Side-chain swaps in an antibody Fv against a PemK/MazF family toxin

The target was a type II toxin-antitoxin system PemK/MazF family toxin from Actinomycetota.

Target sequence: MWGCAVPGAGPHPVVILTVNRIAEPLSAVTVVLVTGSKGPAATHVRIGPEAGVTKYPESYVNCTDLHTVDKPRLRRRLGRLAPAEMRKVESNLRGVLGL

Starting Fv, numbered sequentially along each chain: VH: EVQLVQSGAEVKKPGSSVKVSCKASGYTFTDDAMHWVRQAPGQGLEWIGYIILYEDTIKYAQKFQGRVTLTSDKSTSTAYMELSSLRSEDTAVYYCARSEDVNLAMDVWGQGTTVTVSS VL: DIQMTQSPSSLSASVGDRVTITCRASEHVGYALSWYQQKPGKVPKLLIYNADFLEEGVPSRFSGSGSGTDFTLTISSLQPEDVATYYCQHIRKTPLTFGQGTRLEIK

Folding the sequences together gives this model.
Amino acid sequence: MWGCAVPGAGPHPVVILTVNRIAEPLSAVTVVLVTGSKGPAATHVRIGPEAGVTKYPESYVNCTDLHTVDKPRLRRRLGRLAPAEMRKVESNLRGVLGL
Amino acid sequence: EVQLVQSGAEVKKPGSSVKVSCKASGYTFTDDAMHWVRQAPGQGLEWIGYIILYEDTIKYAQKFQGRVTLTSDKSTSTAYMELSSLRSEDTAVYYCARSEDVNLAMDVWGQGTTVTVSS
Amino acid sequence: DIQMTQSPSSLSASVGDRVTITCRASEHVGYALSWYQQKPGKVPKLLIYNADFLEEGVPSRFSGSGSGTDFTLTISSLQPEDVATYYCQHIRKTPLTFGQGTRLEIK
Repeated sequence: MWGCAVPGAGPHPVVILTVNRIAEPLSAVTVVLVTGSKGPAATHVRIGPEAGVTKYPESYVNCTDLHTVDKPRLRRRLGRLAPAEMRKVESNLRGVLGL
Repeated sequence: EVQLVQSGAEVKKPGSSVKVSCKASGYTFTDDAMHWVRQAPGQGLEWIGYIILYEDTIKYAQKFQGRVTLTSDKSTSTAYMELSSLRSEDTAVYYCARSEDVNLAMDVWGQGTTVTVSS
Repeated sequence: DIQMTQSPSSLSASVGDRVTITCRASEHVGYALSWYQQKPGKVPKLLIYNADFLEEGVPSRFSGSGSGTDFTLTISSLQPEDVATYYCQHIRKTPLTFGQGTRLEIK
């Protein structure tokens, strides 16, 4: 979980989706945004306090909101998703992307 | 190379106003929040308020509500704090400090501006 | 408003000692807590954010812990340059109040 200055959307907490090995030689990564707004369970994953998001009372990974951002737009690390939370994100992304 | 440079020291009479400037450089000014914090001589830190520049959201501590005004000039990357109806207990060093919008920890601080209020 | 209470208000320790400073919030703040160091005559410096994340450039002898209402800053082996006043601050909701500070001195 990172703070990110997302072009057009502004500052958001984000989850980096690009796996480390692929991301290392690249100038940019794909991220999914975190929101304070509830949504359908098929697209929105509720995340716990270990993610380190302090901006919202309750936080959700919005799996419909994907961006490619230059690496310098990633500011500071805020925390991490639990393995179960990350699996839900991955499952929702497969559904959203038709994979 | 991120810097916050504040205006110089001020000596003011009770009942007057002071306006302190804070010029930011080395980052995208509108991506972050600007906080104002004061420290009276020999005392602790006291949060005054902030501007979330991307949203233009302004919040004040209740103690300062009605006496403080936070503004900014995005074209010059400069934040301002104006404090009115000054009293002797407003004598302090006034800091500007930057944070991210998503995490309000203040990671860059200005050098401070001493405001002395005396009769 | 959320009140932050630090303990102790002041403390003296010897070089090499393990130093612990505590901070208590009047309401739950989750992990939304920062620690600052202010050396004499200097501006405050961020040490720890989100309760236990070390700010870049801060020595590894500093660590933070806690969540909810009770938080701790630890210096594992006190150095002479650590003479300062230490402040906690919650960042949960406005106003973003500071603790009253803990003055640390060398014996």

All structures and binding effects described here were predicted by computation, and none was measured.

1. Following heavy V102L in CDR-H3, the target was predicted to be bound far worse than by the starting design, the initial baseline. Heavy Val102 had rested against target Pro11, His12 and Pro13. The leucine variant could not be placed reliably, so there were no new contacts to compare, though its longer, differently branched side chain may have fitted this patch poorly. Valine stayed.

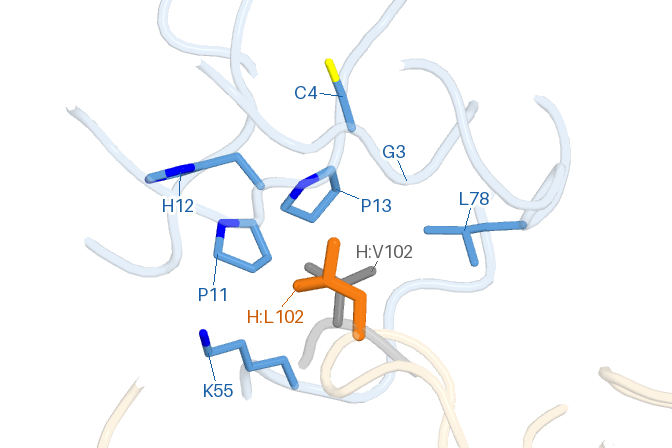
Heavy V102L near target Pro11, His12 and Pro13, with the old side chain in gray, the new one in orange and target residues in blue. The close-ups each come from a single predicted structure, whose polar contacts are dashed; the description keeps to bonds found in a majority of the models.

2. With heavy V102W, affinity was predicted to decrease. Tryptophan kept valine's partners, reached target Val53, Lys55 and Tyr56, and hydrogen-bonded to the target Pro11 backbone, while its own backbone bonded to target Thr54. These added contacts did not explain the decline; accommodating so large a ring may have carried a cost. The swap was dropped.

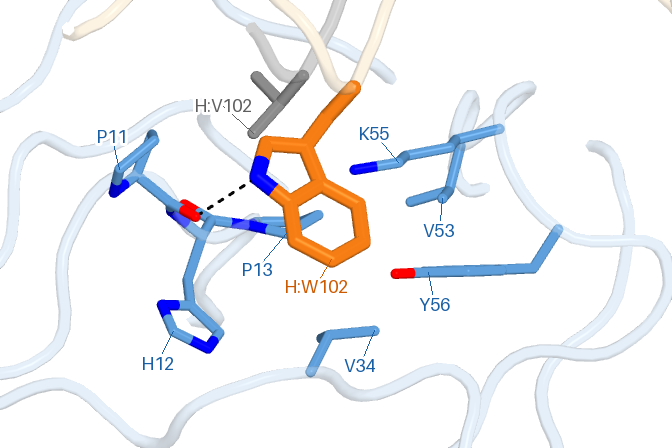
Heavy V102W with target Pro11, His12, Pro13, Val53, Lys55 and Tyr56.

3. With light N50T installed in CDR-L2, the Fv was modelled as a far inferior binder. Light Asn50 had hydrogen-bonded to the backbone of target Gly52 and Leu78, whereas the variant gave no trustworthy arrangement of the complex. Threonine's shorter reach and single hydroxyl probably could not replace an amide bridging two stretches of backbone. Asparagine was retained.

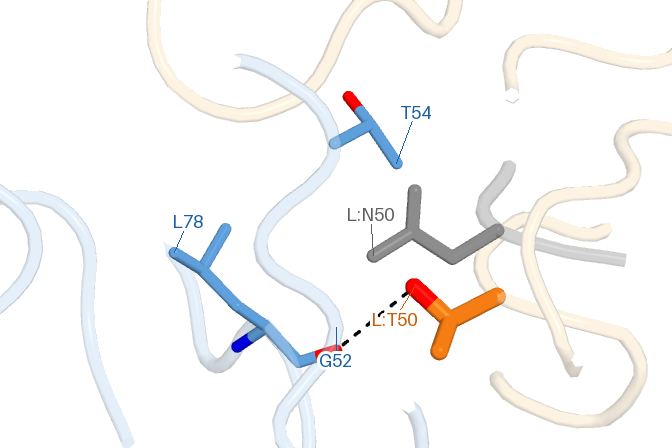
Light N50T with target Gly52, Thr54 and Leu78.

4. After heavy Y54R in CDR-H2, predicted binding was worse than the baseline's. Heavy Tyr54 had lain along target Ala9, Gly10 and Pro11 and hydrogen-bonded to the Gly10 backbone; arginine touched only Pro11. Packing was also lost between heavy Asn103 and target Arg76, and between light Ala32 and target Thr54. A flat ring likely covered these small residues better than a flexible, charged chain. Tyrosine stayed.

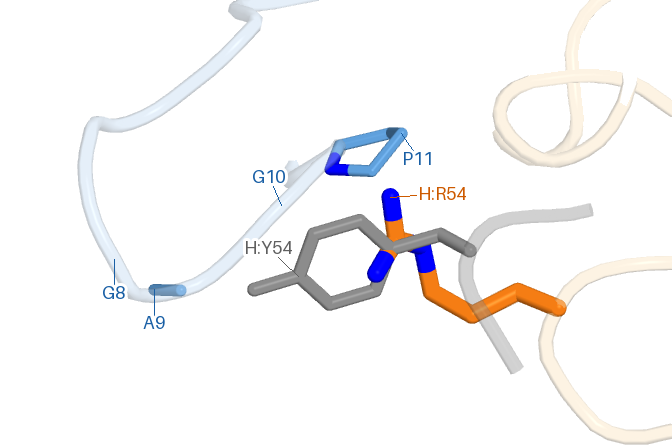
Heavy Y54R with target Gly8, Ala9, Gly10 and Pro11.

5. With heavy E100L in CDR-H3, computed affinity increased. Leucine gave up glutamate's salt bridge to target Arg76 but still lay against target Arg75 and Arg76. Nearby, heavy Asp101 gained a salt bridge to target Lys55, and heavy Asn103 a hydrogen bond to target Arg76. Leucine plausibly suited the arginines' hydrocarbon stems, and the lost charge may have been dispensable because heavy Asp107 and light Glu55 already paired with target Arg76. This variant became the baseline.

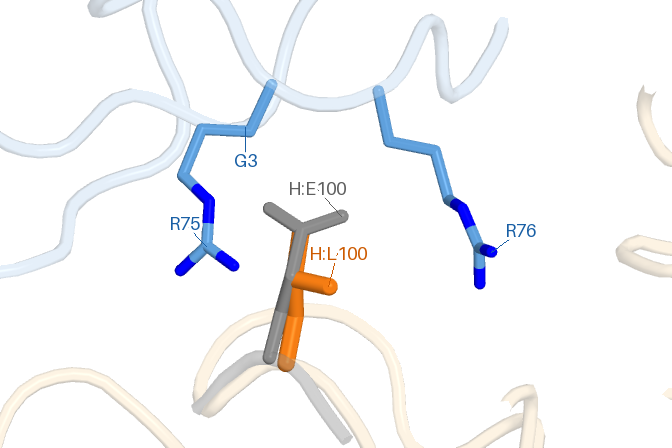
Heavy E100L with target Gly3, Arg75 and Arg76.

6. Carrying heavy L104T in CDR-H3, the Fv was predicted to be a much poorer binder. Both side chains only grazed target Thr54, but neighbouring heavy Asn103 lost its hydrogen bond and packing with target Arg76. This suggested that leucine supported the loop's shape in a way the smaller, polar threonine could not. The baseline was unchanged.

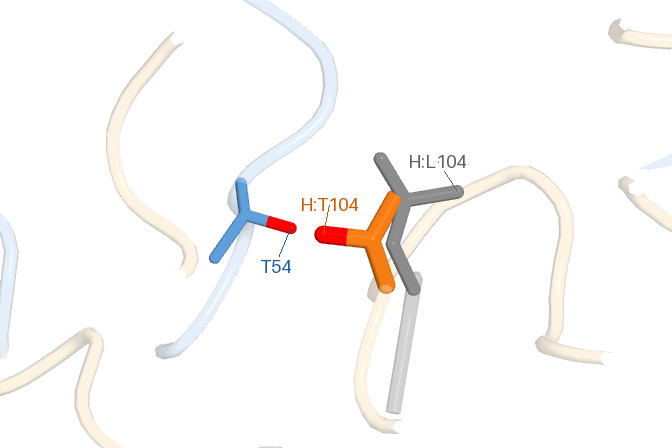
Heavy L104T with target Thr54.

7. Following light Y31K in CDR-L1, the target was expected to be bound better than by the baseline. Light Tyr31 had contacted target Pro49 and Glu50, with a hydrogen bond to the latter. Lysine kept only the packing against Glu50, so contacts alone did not account for the gain. A positive charge near that acidic residue may have helped, although no salt bridge appeared. The swap joined heavy E100L in the baseline.

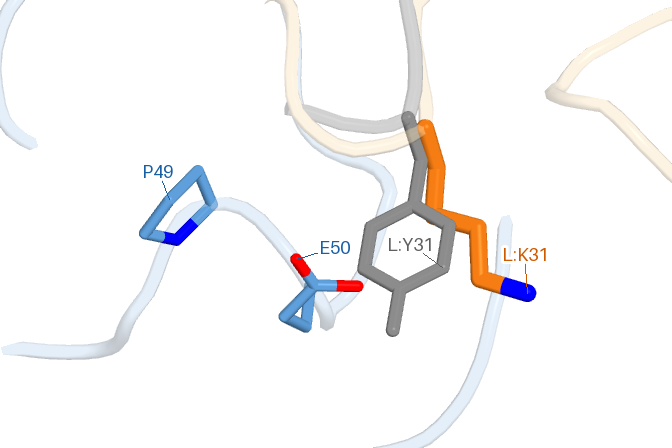
Light Y31K with target Pro49 and Glu50.

8. With light I91V in CDR-L3, predicted affinity stayed about the same. Valine, like isoleucine, made only glancing contact with target Thr54, so the missing carbon probably mattered little. Elsewhere, heavy Val102 gained contact with target Lys55 and light Lys31 lost its packing against target Glu50, with no clear net effect. The swap was not carried forward.

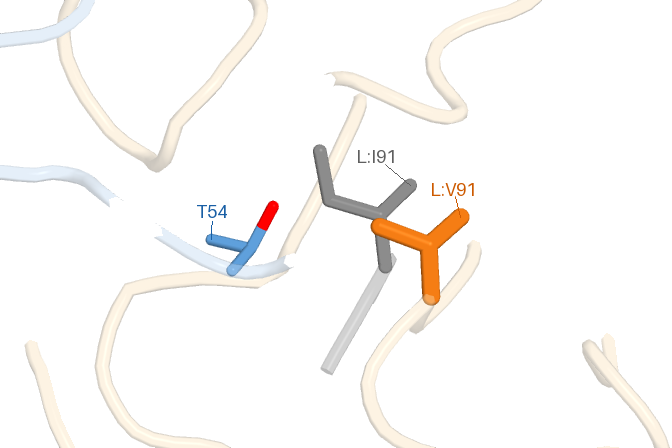
Light I91V with target Thr54.

9. With light Y49R installed in the framework, the Fv was computed to be a far weaker binder. Arginine preserved tyrosine's packing against target Arg76 and its hydrogen bond to the target Arg77 backbone, but put a positive charge beside Arg76, making repulsion a likely contributor. Packing was also lost from heavy Leu100 to target Arg75, heavy Val102 to target Pro11, and light Phe53 to target Leu78. New hydrogen bonds from CDR-H3 to target Gly52 and Thr54 apparently did not compensate. Tyrosine was kept.

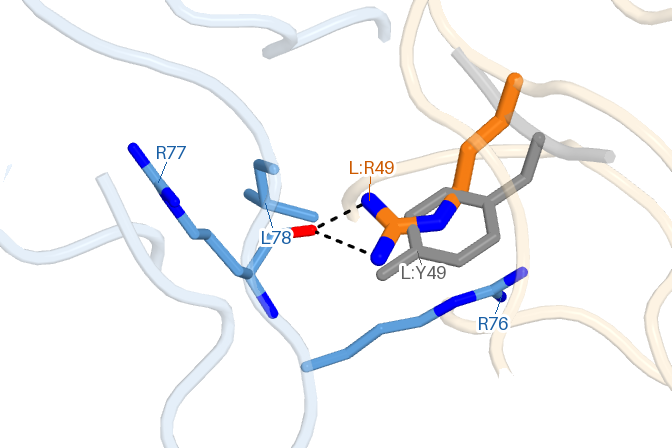
Light Y49R with target Arg76, Arg77 and Leu78.

10. After heavy D101Q in CDR-H3, the target was modelled as less well bound than by the baseline. Heavy Asp101 had touched target Pro11 and formed a salt bridge with target Lys55. Neutral glutamine contacted both but could not make the charge pair, which suggested that the salt bridge was worth more than the extra packing. Aspartate stayed.

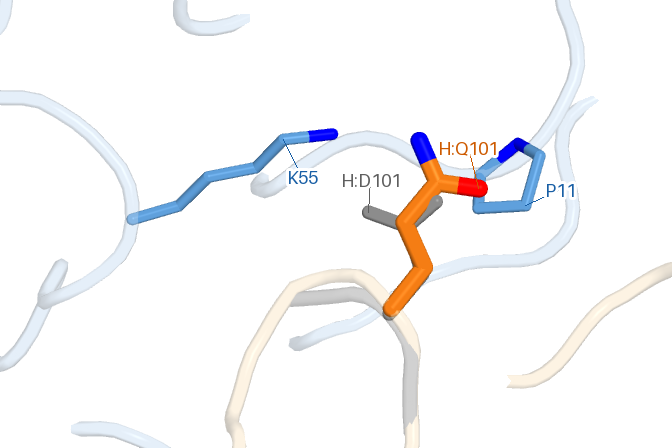
Heavy D101Q with target Pro11 and Lys55.

11. With heavy N103Y in CDR-H3, affinity was expected to fall. Tyrosine kept asparagine's contact with target Leu78 but lost both the packing and the hydrogen bond to target Arg76. Light Asn50 also lost its bond to the target Gly52 backbone. The bulky ring probably disturbed a polar network shared by the two antibody chains, and the swap was discarded.

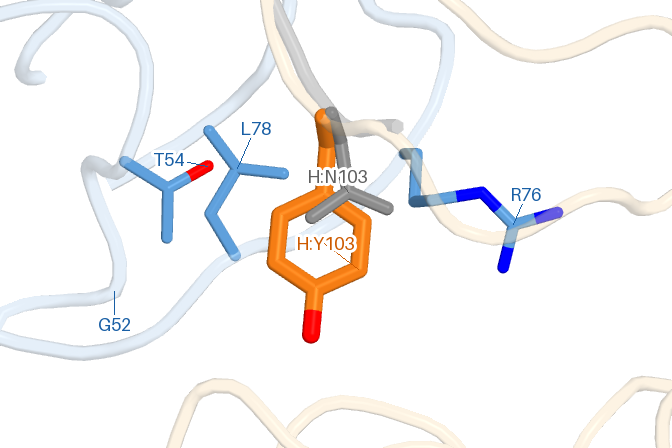
Heavy N103Y with target Gly52, Thr54, Arg76 and Leu78.

12. With heavy L100V in place, the Fv was predicted to be an inferior binder. Valine contacted target Arg75 and Arg76 just as leucine had, so the partners gave no explanation. Since leucine had outperformed both glutamate and valine, its advantage may have depended on reach and shape as well as nonpolar character. Leucine remained in the baseline.

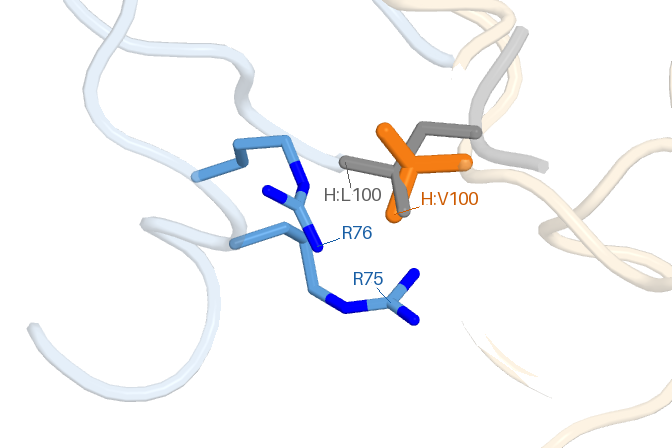
Heavy L100V with target Arg75 and Arg76.

13. Following light I91M, the target was predicted to be bound about as well as by the baseline. Methionine, like isoleucine, merely brushed target Thr54. Together with the valine result, this suggested a position that tolerated different nonpolar shapes and contributed little directly. Isoleucine was kept.

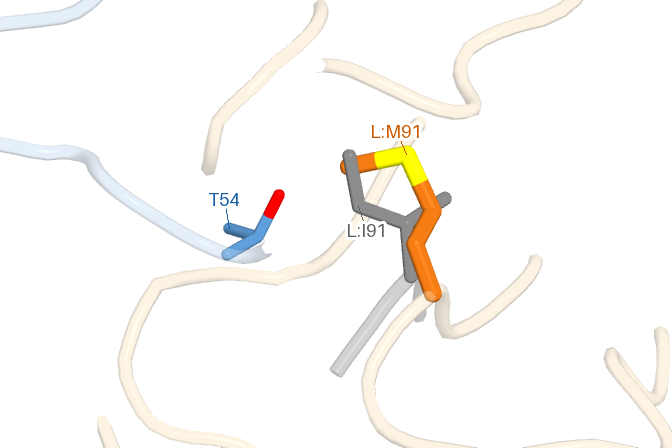
Light I91M with target Thr54.

14. With heavy V102A, computed affinity dropped sharply. In this baseline, valine sat against target Gly3, Pro11, His12 and Pro13, and alanine kept only Pro13. Its backbone gained hydrogen bonds to target Thr54, while heavy Asp101 packed against target Lys55 and light Ile91 against target Thr54. These gains seemingly could not offset an underfilled patch. With larger and smaller replacements both disfavored, valine appeared to be a close fit and was retained.

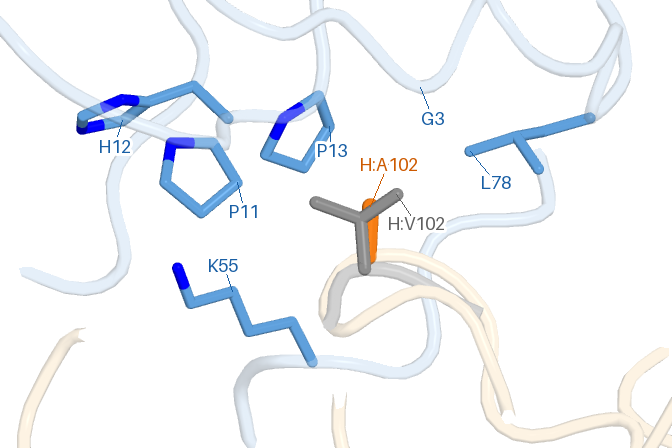
Heavy V102A with target Gly3, Pro11, His12 and Pro13.

15. With light Y49H installed, the Fv was modelled as a far inferior binder. Histidine kept tyrosine's packing against target Arg76 and the hydrogen bond to the target Arg77 backbone, but light Glu55 lost its salt bridge to target Arg76. Histidine is usually neutral, so repulsion was unlikely to explain both swaps at this position. Tyrosine's larger ring may have held target Arg76 in place for its other partners. The baseline was unchanged.

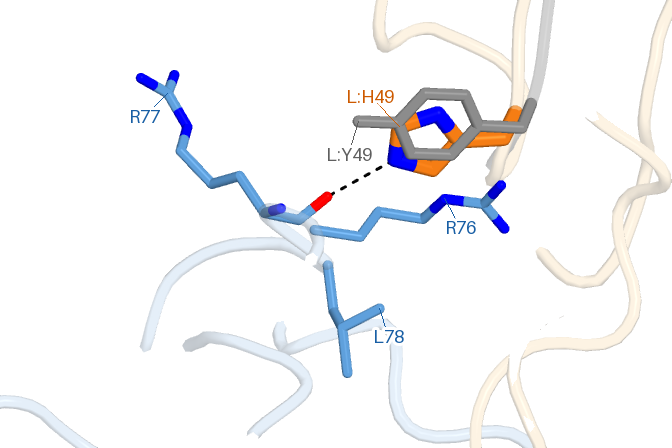
Light Y49H with target Arg76, Arg77 and Leu78.

The best design carried heavy E100L and light Y31K. It was predicted to bind far better than the starting Fv, and its interface was modelled with confidence.

Final Fv: VH: EVQLVQSGAEVKKPGSSVKVSCKASGYTFTDDAMHWVRQAPGQGLEWIGYIILYEDTIKYAQKFQGRVTLTSDKSTSTAYMELSSLRSEDTAVYYCARSLDVNLAMDVWGQGTTVTVSS VL: DIQMTQSPSSLSASVGDRVTITCRASEHVGKALSWYQQKPGKVPKLLIYNADFLEEGVPSRFSGSGSGTDFTLTISSLQPEDVATYYCQHIRKTPLTFGQGTRLEIK

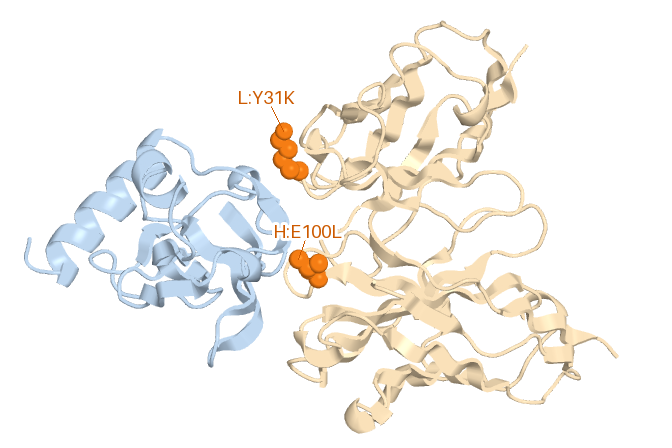
The whole final complex, with the target in pale blue, the binder in pale orange and the side chains from heavy E100L and light Y31K as orange spheres.

The predictions favored a binder that surrounded target Arg75 and Arg76 with both packing and polar partners: leucine at heavy 100, a compact amide at heavy 103 and tyrosine at light 49. Heavy Asp32, heavy Asp107 and light Glu55 supplied salt bridges to these arginines, though none was swapped to test its contribution. Around target Pro11, the preferred side chains were valine at heavy 102 and tyrosine at heavy 54. The predictions also favored an acid at heavy 101 for target Lys55, lysine at light 31 near target Glu50, and asparagine at light 50 to bridge the target backbone.

The changes to avoid, by the same predictions, were resizing heavy Val102, shortening heavy Leu100, adding a bulky ring at heavy 103 and replacing either of those tyrosines, particularly light Tyr49 beside target Arg76. Sparse contact did not guarantee tolerance: light 91 accepted other nonpolar residues, but threonine in place of heavy Leu104 greatly weakened predicted binding.